Helical minibinder designs against archaeal V-type ATP synthase subunit F

A tryptophan on one of its helices marks the binding site on subunit F of an archaeal V-type ATP synthase. Nearby lie hydrophobic strands and a loop rich in proline and glycine. All structures and binding effects described here are computed predictions, not measurements.

Target sequence: MGELMMIASIGSQEFVRVFSAWGIKKTYIVQDNEEARKALWKCVEDNIRIAVVEEKFFDVIRRELKIIRNEVPEKAPIVVYLPGPSGEKLPYDPIDALVREAIGFDISRR

Starting binder sequence: QAKREAKRIAAFLENLKREVREEDDDPELLLIALEGFRHKARKTSGSDYREAWKLLAKLADKLR

Structure prediction before any mutation:
Amino acid sequence: MGELMMIASIGSQEFVRVFSAWGIKKTYIVQDNEEARKALWKCVEDNIRIAVVEEKFFDVIRRELKIIRNEVPEKAPIVVYLPGPSGEKLPYDPIDALVREAIGFDISRR
Amino acid sequence: QAKREAKRIAAFLENLKREVREEDDDPELLLIALEGFRHKARKTSGSDYREAWKLLAKLADKLR
Repeated sequence: MGELMMIASIGSQEFVRVFSAWGIKKTYIVQDNEEARKALWKCVEDNIRIAVVEEKFFDVIRRELKIIRNEVPEKAPIVVYLPGPSGEKLPYDPIDALVREAIGFDISRR
Repeated sequence: QAKREAKRIAAFLENLKREVREEDDDPELLLIALEGFRHKARKTSGSDYREAWKLLAKLADKLR
């Protein structure tokens, strides 16, 4: 039954092992942008509907999602970006950019 | 406090897991909940957030 939602995590081992311990068993451990890009395509292959991704991979994942949406739109996962375990954050807020692009304006700024 | 933030993250993970298991396919509600958590995470200092993740990793080892 947990497989019906098909939720996964993508990130460093420390990031994904926390989600795994709480029962989100699909994990993709990645160390760099190239591995993150490949993990996203693996999510498509594995029918992942929602992927929680370490936000440092935002640029590569956002770009690759556009390709996936053009090629296999019905298999593109919804991606949510969270700060990774280091505490470092992107200099801009990725969710604001995604909300503006994907579902329209939510706060009208920028 | 890092301990309080770790408990909040753990509570969020329990809610996320429960929403997934209830077979509710409404991604908008899940995205709203995730945005609320993401917003809180981005307001948390980097050091407190990093320490919270260390505590979560220790809890994860116990859950194995």

The binder has 64 residues and three helices. Helix 1 lies against target Phe19 and Trp22, helix 2 crosses the strands to reach Glu55 and Asp93, and helix 3 runs from the target's Pro83 loop back to Trp22. Each design makes replacements in the template, the best binder so far, and is compared with it.

Design 1. The predicted binding outcome for P27V+W53Y+L56M, against the starting template, is a loss. In the template, binder Trp53 rests on target Phe15, Val18 and Pro85, Leu56 meets target Val18 and Trp22, and Pro27 has no lasting contact. The variant cannot be placed reliably, so its contacts offer no explanation.

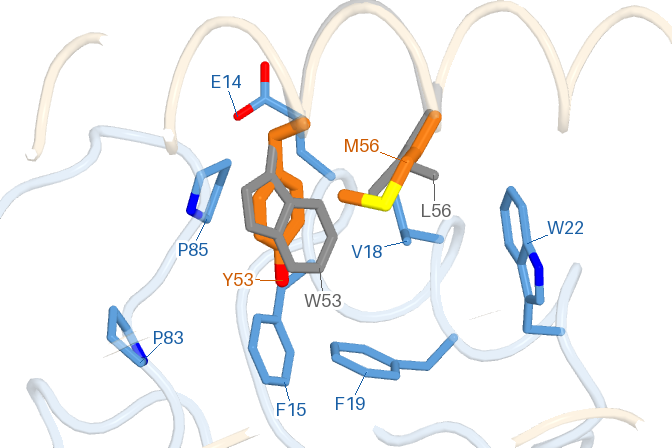
W53Y and L56M near target Phe15, Val18, Trp22 and Pro85, with old side chains gray, new ones orange and target residues blue. In every panel, a dashed line is a polar contact in that particular model; only those that persist from model to model count as bonds in the text.

Design 2. Introducing R42K+T44V+Y49M is predicted to lower binding. Binder Arg42, in helix 2, forms a salt bridge with target Glu55 and hydrogen bonds with Lys89 and Leu90, while Thr44 also bonds to target Lys89. Neither Lys42 nor Val44 holds a steady contact. Met49 stays against target Pro83 but lacks the tyrosine's hydrogen bond. The loss of these polar links is a plausible cause.

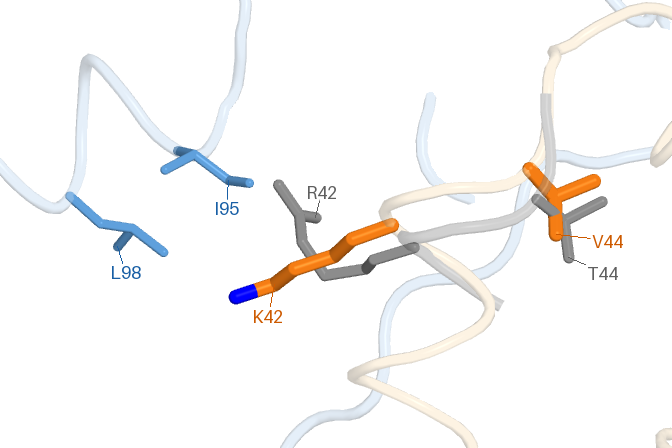
R42K and T44V near target Ile95 and Leu98, with the old binder overlaid on the new pose.

Design 3. Entry note: the L30A+Y49L+A60G variant is predicted to bind far more tightly than the template. In helix 2, Leu30 sits against target Ile50, whereas Ala30 only grazes it and Ile7. In helix 3, Leu49 trades the tyrosine's contacts with target Pro83 for one with Gly87, and position 60 remains peripheral. Binder Asp25 and Pro27 now reach target Arg49, and Val20 reaches target Ile24. Smaller side chains may let the binder seat better, though no single replacement can be credited. This becomes the template.

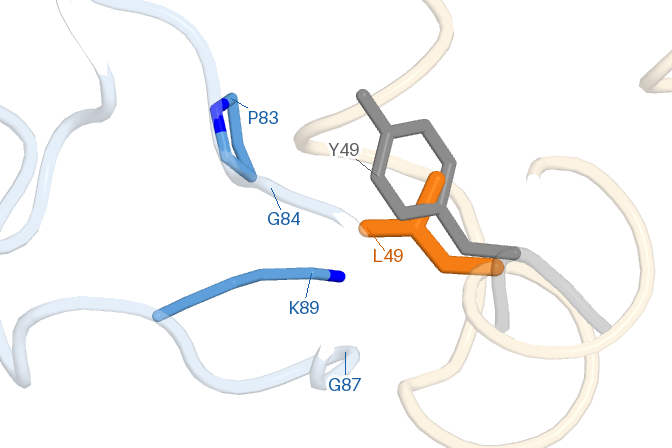
Y49L beside target Pro83, Gly84, Gly87 and Lys89.

Design 4. The binder with E23D+L34H+K43L falls far short of the template in predicted binding, and its placement is uncertain. Binder Glu23 and Lys43 have little contact to lose, but Leu34 covers target Val52 and Val80. A polar histidine probably suits that hydrophobic strand surface poorly.

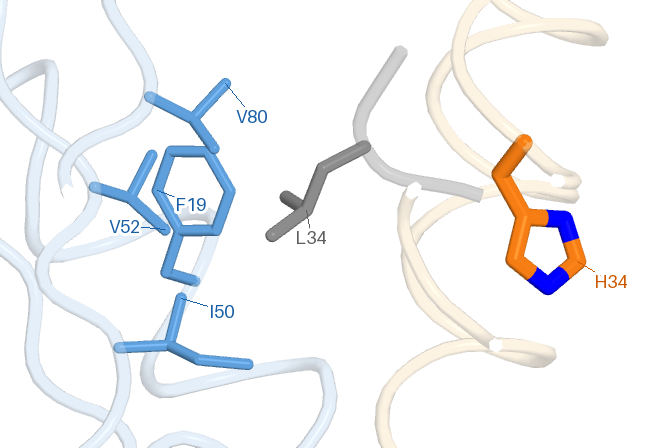
L34H near target Phe19, Ile50, Val52 and Val80, with the variant overlaid on the earlier pose.

Design 5. For the binder carrying R42K+R50M+L63F, modelled association is strongly disfavored relative to the template. Binder Arg42 bridges both target Glu55 and Asp93. Lys42 keeps Glu55 but loses Asp93 and the bonds to the target's Leu90 and Tyr92 backbone, suggesting that charge alone cannot replace arginine's broad hydrogen-bonding group. Met50 keeps the contact with target Ser86, while Phe63 gives up the leucine's contact with target Trp22.

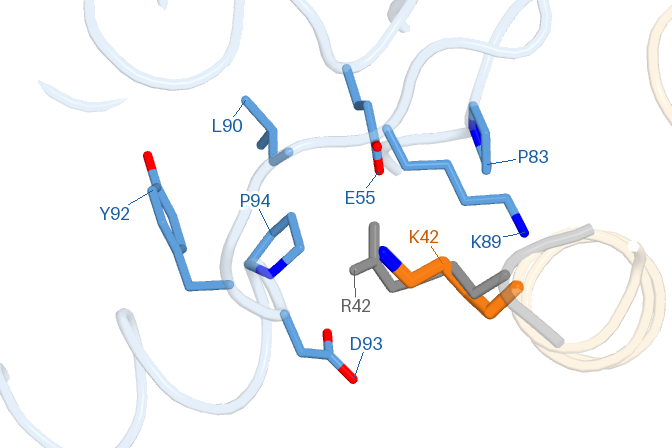
R42K among target Glu55, Lys89, Leu90, Tyr92 and Asp93.

Design 6. A30L+R50S+L63T is expected to weaken binding greatly. The restored Leu30 touches target Met5 and Ile50, yet binder Leu16 and Val20 come away from target Ile24, so its bulk may displace helix 1. Ser50 swaps contact with target Ser86 for a hydrogen bond to the Pro85 backbone. The smaller, polar Thr63 leaves target Trp22, another possible cost.

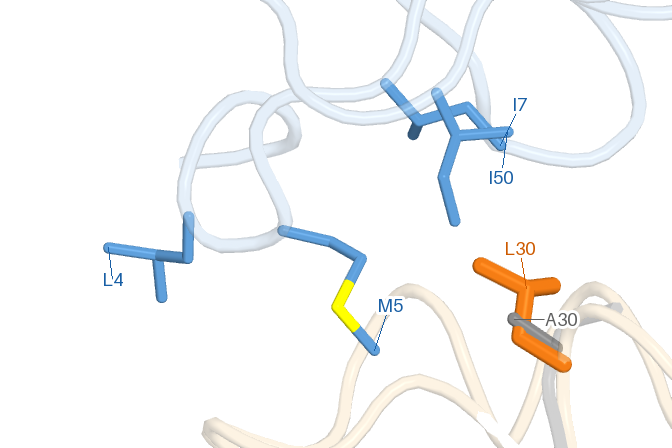
A30L near target Leu4, Met5, Ile7 and Ile50.

Design 7. The predicted outcome for V20P+L31Y+R38E, compared with the template, is a large loss, with no dependable binding geometry. In the template, binder Val20 meets target Ile7 and Ile24, Leu31 meets target Ile50 and Ile78, and Arg38 pairs with target Asp93. Proline could disrupt helix 1, tyrosine could crowd the strands, and glutamate could repel Asp93.

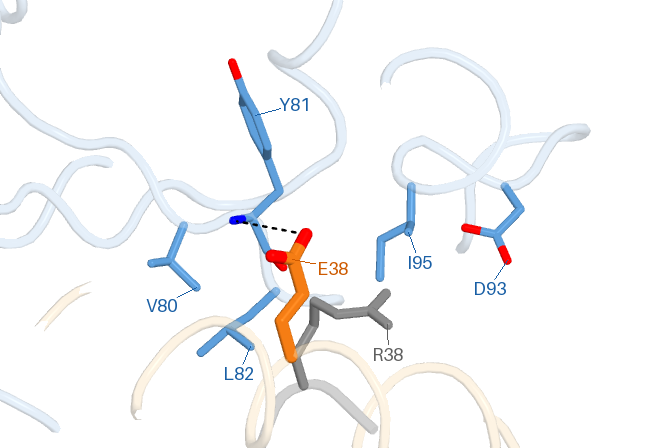
R38E near target Leu82, Asp93 and Ile95.

Design 8. Introducing V20Y+A41S+R42H is predicted to lower binding sharply. Binder Tyr20 keeps target Ile7 but exchanges Ile24 for Met5, and Ser41 touches target Pro83 as alanine does. His42 retains only the backbone hydrogen bond with target Lys89. Shorter and mostly uncharged, it makes neither of arginine's salt bridges, which probably contributes.

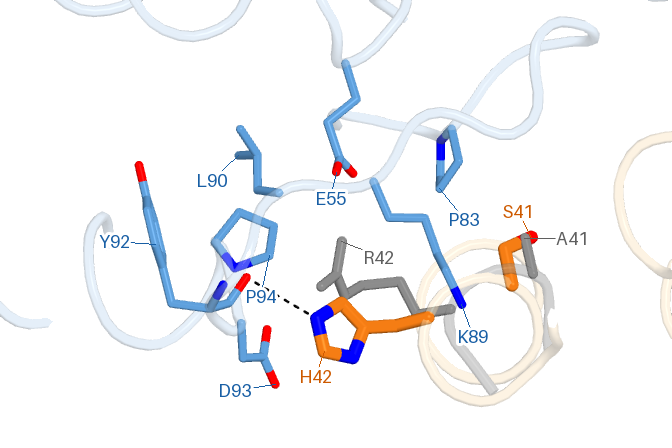
R42H and A41S near target Glu55, Pro83, Lys89 and Asp93.

Design 9. Entry note: the D25G+A41L+R42A variant is modelled as binding less tightly than the template. Binder Gly25 loses the hydrogen bond with target Arg49. Ala42 abandons target Glu55 and Asp93, and binder Arg38 also loses its bridge to Asp93. Leu41 extends from target Pro83 to Leu82, which may partly offset the missing charge pairs.

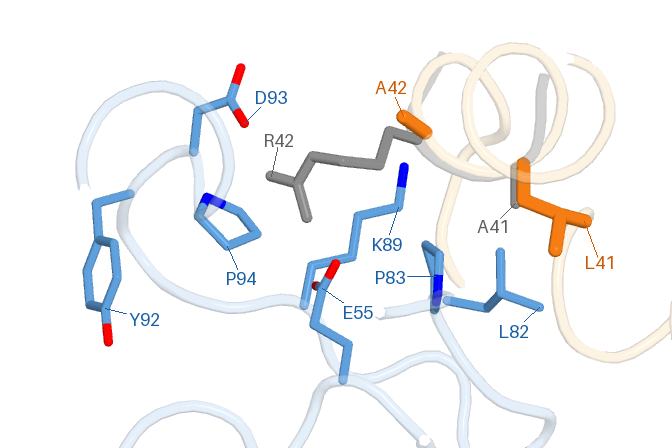
R42A and A41L near target Glu55, Leu82, Pro83 and Asp93.

Design 10. The binder with V20G+E35S+R38A underperforms the template by a wide predicted margin, and where it sits is unresolved. Binder Glu35 only brushes target Ile95, but Arg38 lays its long chain against target Leu82 and Ile95 while pairing with Asp93. Alanine is unlikely to fill either role. Gly20 also removes the side chain facing target Ile7 and Ile24.

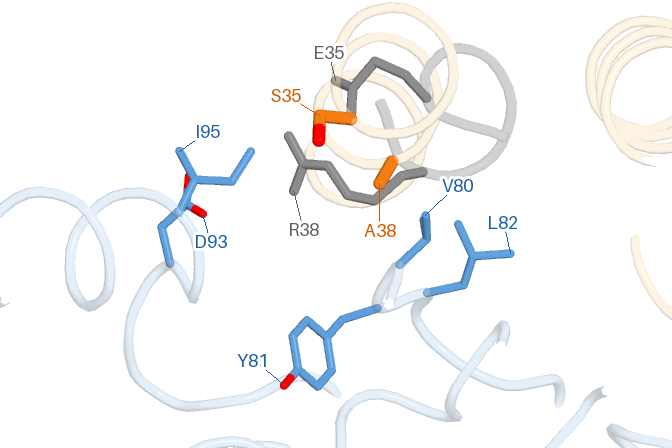
R38A and E35S near target Tyr81, Leu82, Asp93 and Ile95.

Design 11. For the binder carrying D25G+G46P+W53Y, predicted association is favored over the template. Pro46 firms up a faint contact with target Gly87 and may stiffen the start of helix 3. Tyr53 keeps the tryptophan's contacts with target Phe15, Val18, Gly84 and Pro85 and its bond to the Pro83 backbone, but loses Phe19 and the Gly84 hydrogen bond. Gly25 releases target Arg49, while binder Pro27 gains target Met5. D25G and W53Y each appear in an earlier losing design, so either Pro46 or the combination may matter. All three carry forward in the new template.

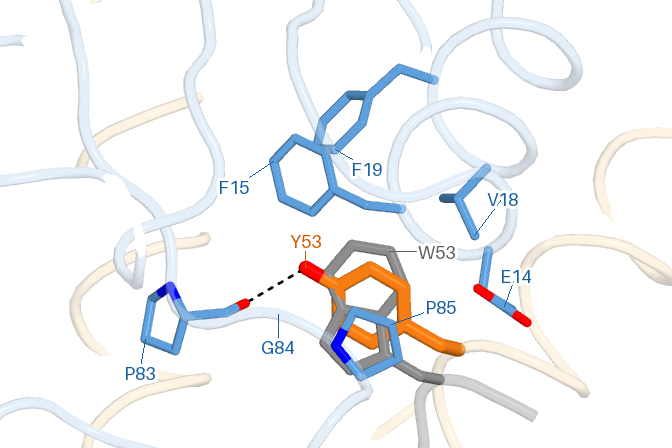
W53Y among target Phe15, Val18, Phe19, Pro83 and Pro85.

Design 12. D24Q+A30E+Y53W is expected to weaken binding severely, and the complex is too uncertain to read. In the template, binder Asp24 shares a backbone hydrogen bond with target Glu3, Ala30 touches target Met5, and Tyr53 lies against target Phe15 and Val18. Earlier templates accommodate Trp53, so suspicion falls more on Glu30, which brings bulk and charge to a hydrophobic spot.

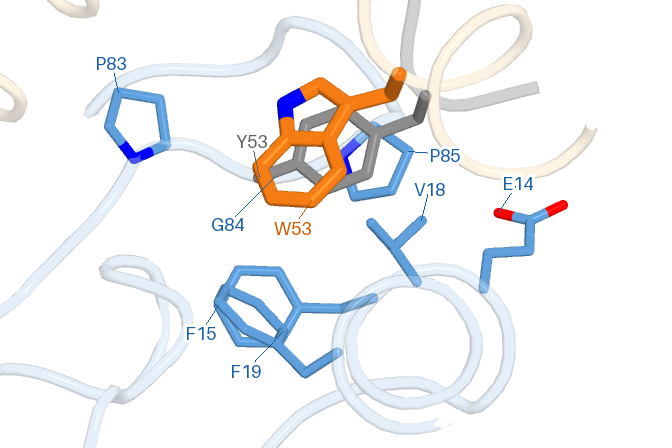
Y53W near target Phe15, Val18, Gly84 and Pro85.

Design 13. The computed binding outcome for E19I+R42A+L56M, set against the template, is a large loss. Binder position 19 is marginal before and after, and Met56 preserves the leucine's contacts with target Val18 and Trp22. Ala42 loses target Glu55, Pro83 and Asp93, making it the likeliest cause. Binder Asp61 also parts from target Arg17.

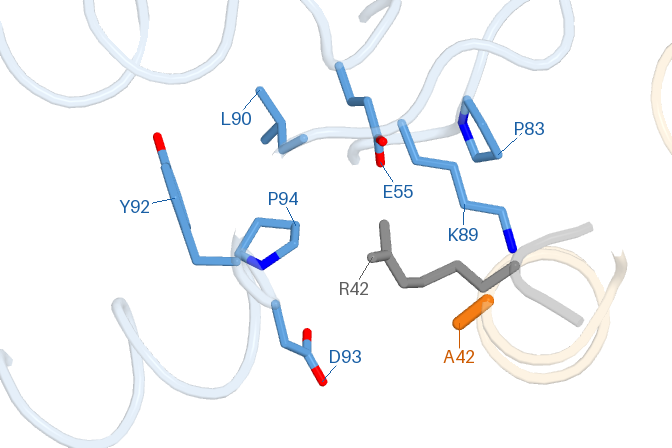
R42A near target Glu55, Pro83, Lys89 and Asp93.

Design 14. Introducing L13A+R50W+L56V is predicted to reduce binding substantially. In helix 1, Leu13 spans target Phe19 and Trp22, but Ala13 reaches only Trp22. Trp50 lies against target Gly84 and Pro85 without arginine's bond to the Ser86 backbone, and Val56 touches target Trp22 but no longer Val18. Binder Phe37 loses target Phe19 too, suggesting poorer coverage of this hydrophobic patch.

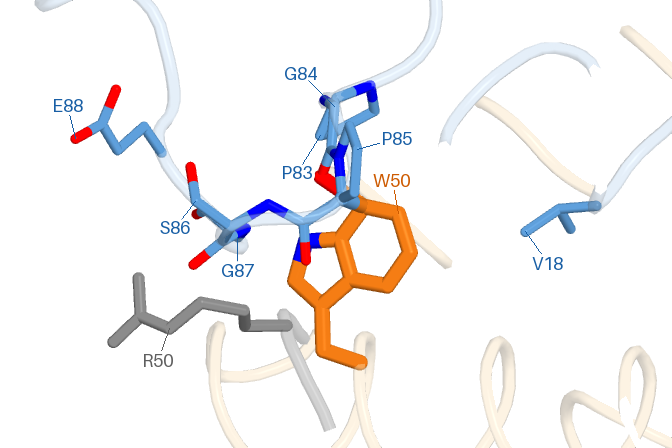
R50W beside target Gly84, Pro85 and Ser86.

Design 15. Entry note: the L13M+E19R+F37Y variant is predicted to bind far less tightly than the template. Binder Met13 still meets target Phe19 and Trp22, Tyr37 still meets target Phe19 and Leu82, and position 19 still skims target Met5. The contacts do not explain the drop, although burying the new hydroxyl could be costly.

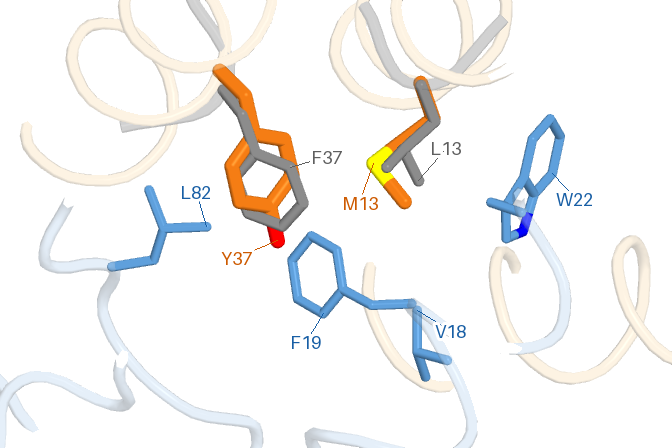
L13M and F37Y near target Val18, Phe19, Trp22 and Leu82.

Design 16. The binder with E19K+E23Y+E35D trails far behind the template in predicted binding. Lys19 remains marginal, Asp35 is as detached as the glutamate, and Tyr23 loses the contact with target Gly2. Binder Val20 and Pro27 lose target Ile7 and Met5, respectively. This end of the interface may shift, but the size of the loss is hard to explain.

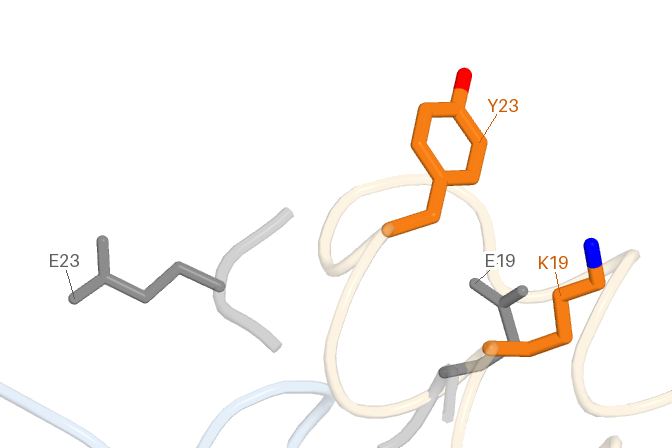
E23Y and E19K, with the old binder overlaid on the new pose and no target residue near enough to draw.

Design 17. For the binder carrying L13V+E22I+L34F, computed association is heavily disfavored relative to the template. Val13 loses target Phe19, and Ile22 loses faint contacts with target Glu3 and Leu4. Phe34 adds target Ile7 and Ile24 to the leucine's Val52 and Val80, but binder Val20 and Ala30 lose their partners, target Ile7 and Met5. The larger ring may displace its neighbors.

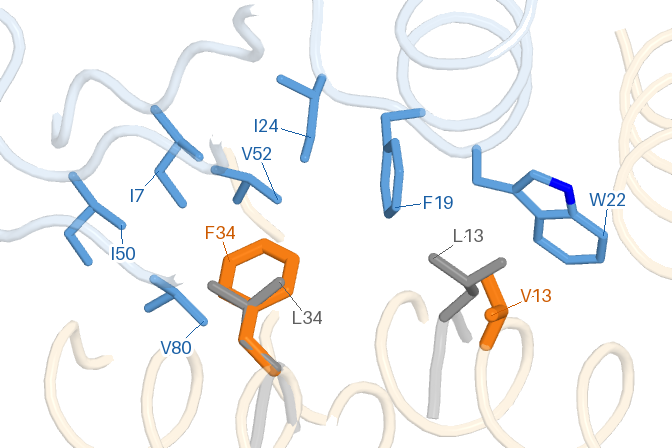
L34F and L13V near target Ile7, Phe19, Trp22, Val52 and Val80.

Design 18. A30Y+L34F+Y53R is expected to weaken binding drastically, and no trustworthy arrangement emerges. Binder Tyr30 and Phe34 add bulk where the template meets target Met5, Val52 and Val80. Arg53 puts a charge in place of the ring beside target Phe15 and Val18. Crowding and charge burial are both plausible causes.

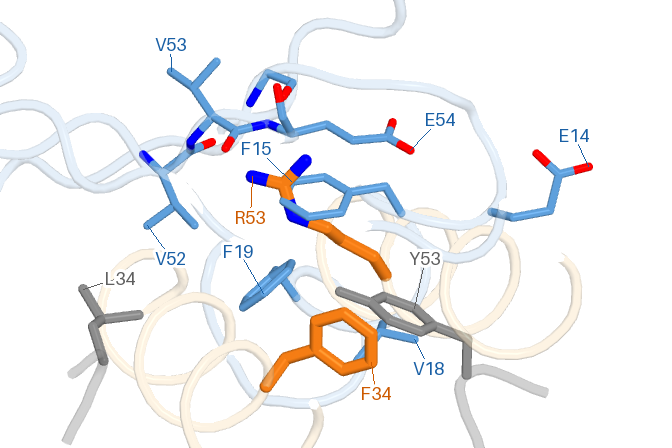
Y53R and L34F near target Phe15, Val18, Phe19 and Val52, with the variant overlaid on the earlier pose.

Design 19. The predicted outcome for L13A+R42K+L59I, relative to the template, is a large loss. Binder Ala13 again misses target Phe19. Lys42 touches target Asp93 but forms neither of arginine's salt bridges, while Ile59 keeps the leucine's contact with target Trp22. Binder Arg21 also comes near target Lys25, a possible repulsion.

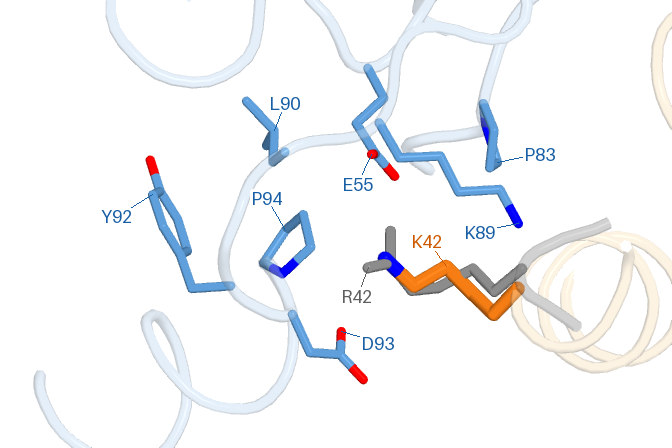
R42K near target Glu55, Pro83, Lys89 and Asp93.

The best binder overall is design 11, which carries D25G+L30A+G46P+Y49L+W53Y+A60G. It is predicted to bind far better than the start, with a confidently modelled interface.

Final binder sequence: QAKREAKRIAAFLENLKREVREEDGDPELALIALEGFRHKARKTSPSDLREAYKLLAKLGDKLR

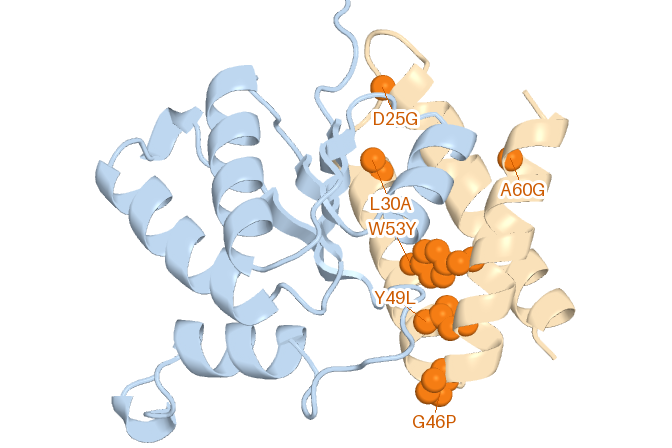
The final complex, with the target pale blue, the binder pale orange and side chains that differ from the start as orange spheres.

The predictions favor a broad hydrophobic face with arginines at its acidic edge, though no replacement is tested alone. Binder Arg42 pairs with target Glu55 and Asp93, and Arg38 with Asp93. Every design replacing either loses, even with lysine at 42. Binder Leu13 and Phe37 cover target Phe19, and Leu13, Leu59 and Leu63 meet target Trp22. Against the target's strands, the favored side chains are moderate and aliphatic: Val20, Leu31 and Leu34, with a small Ala30 beside target Met5. In helix 3, the favored set is Pro46 and Leu49 along the target loop, Arg50 bonded to its backbone, an aromatic ring at 53 beside target Phe15 and Val18, and Leu56 against Val18.

The predictions argue against bulk at binder positions 30 and 34, polar or charged groups on the hydrophobic face, shortening Leu13, and proline or glycine at 20. Added contacts from a larger side chain can coincide with weaker predicted binding, so the fit of the whole face appears to matter most.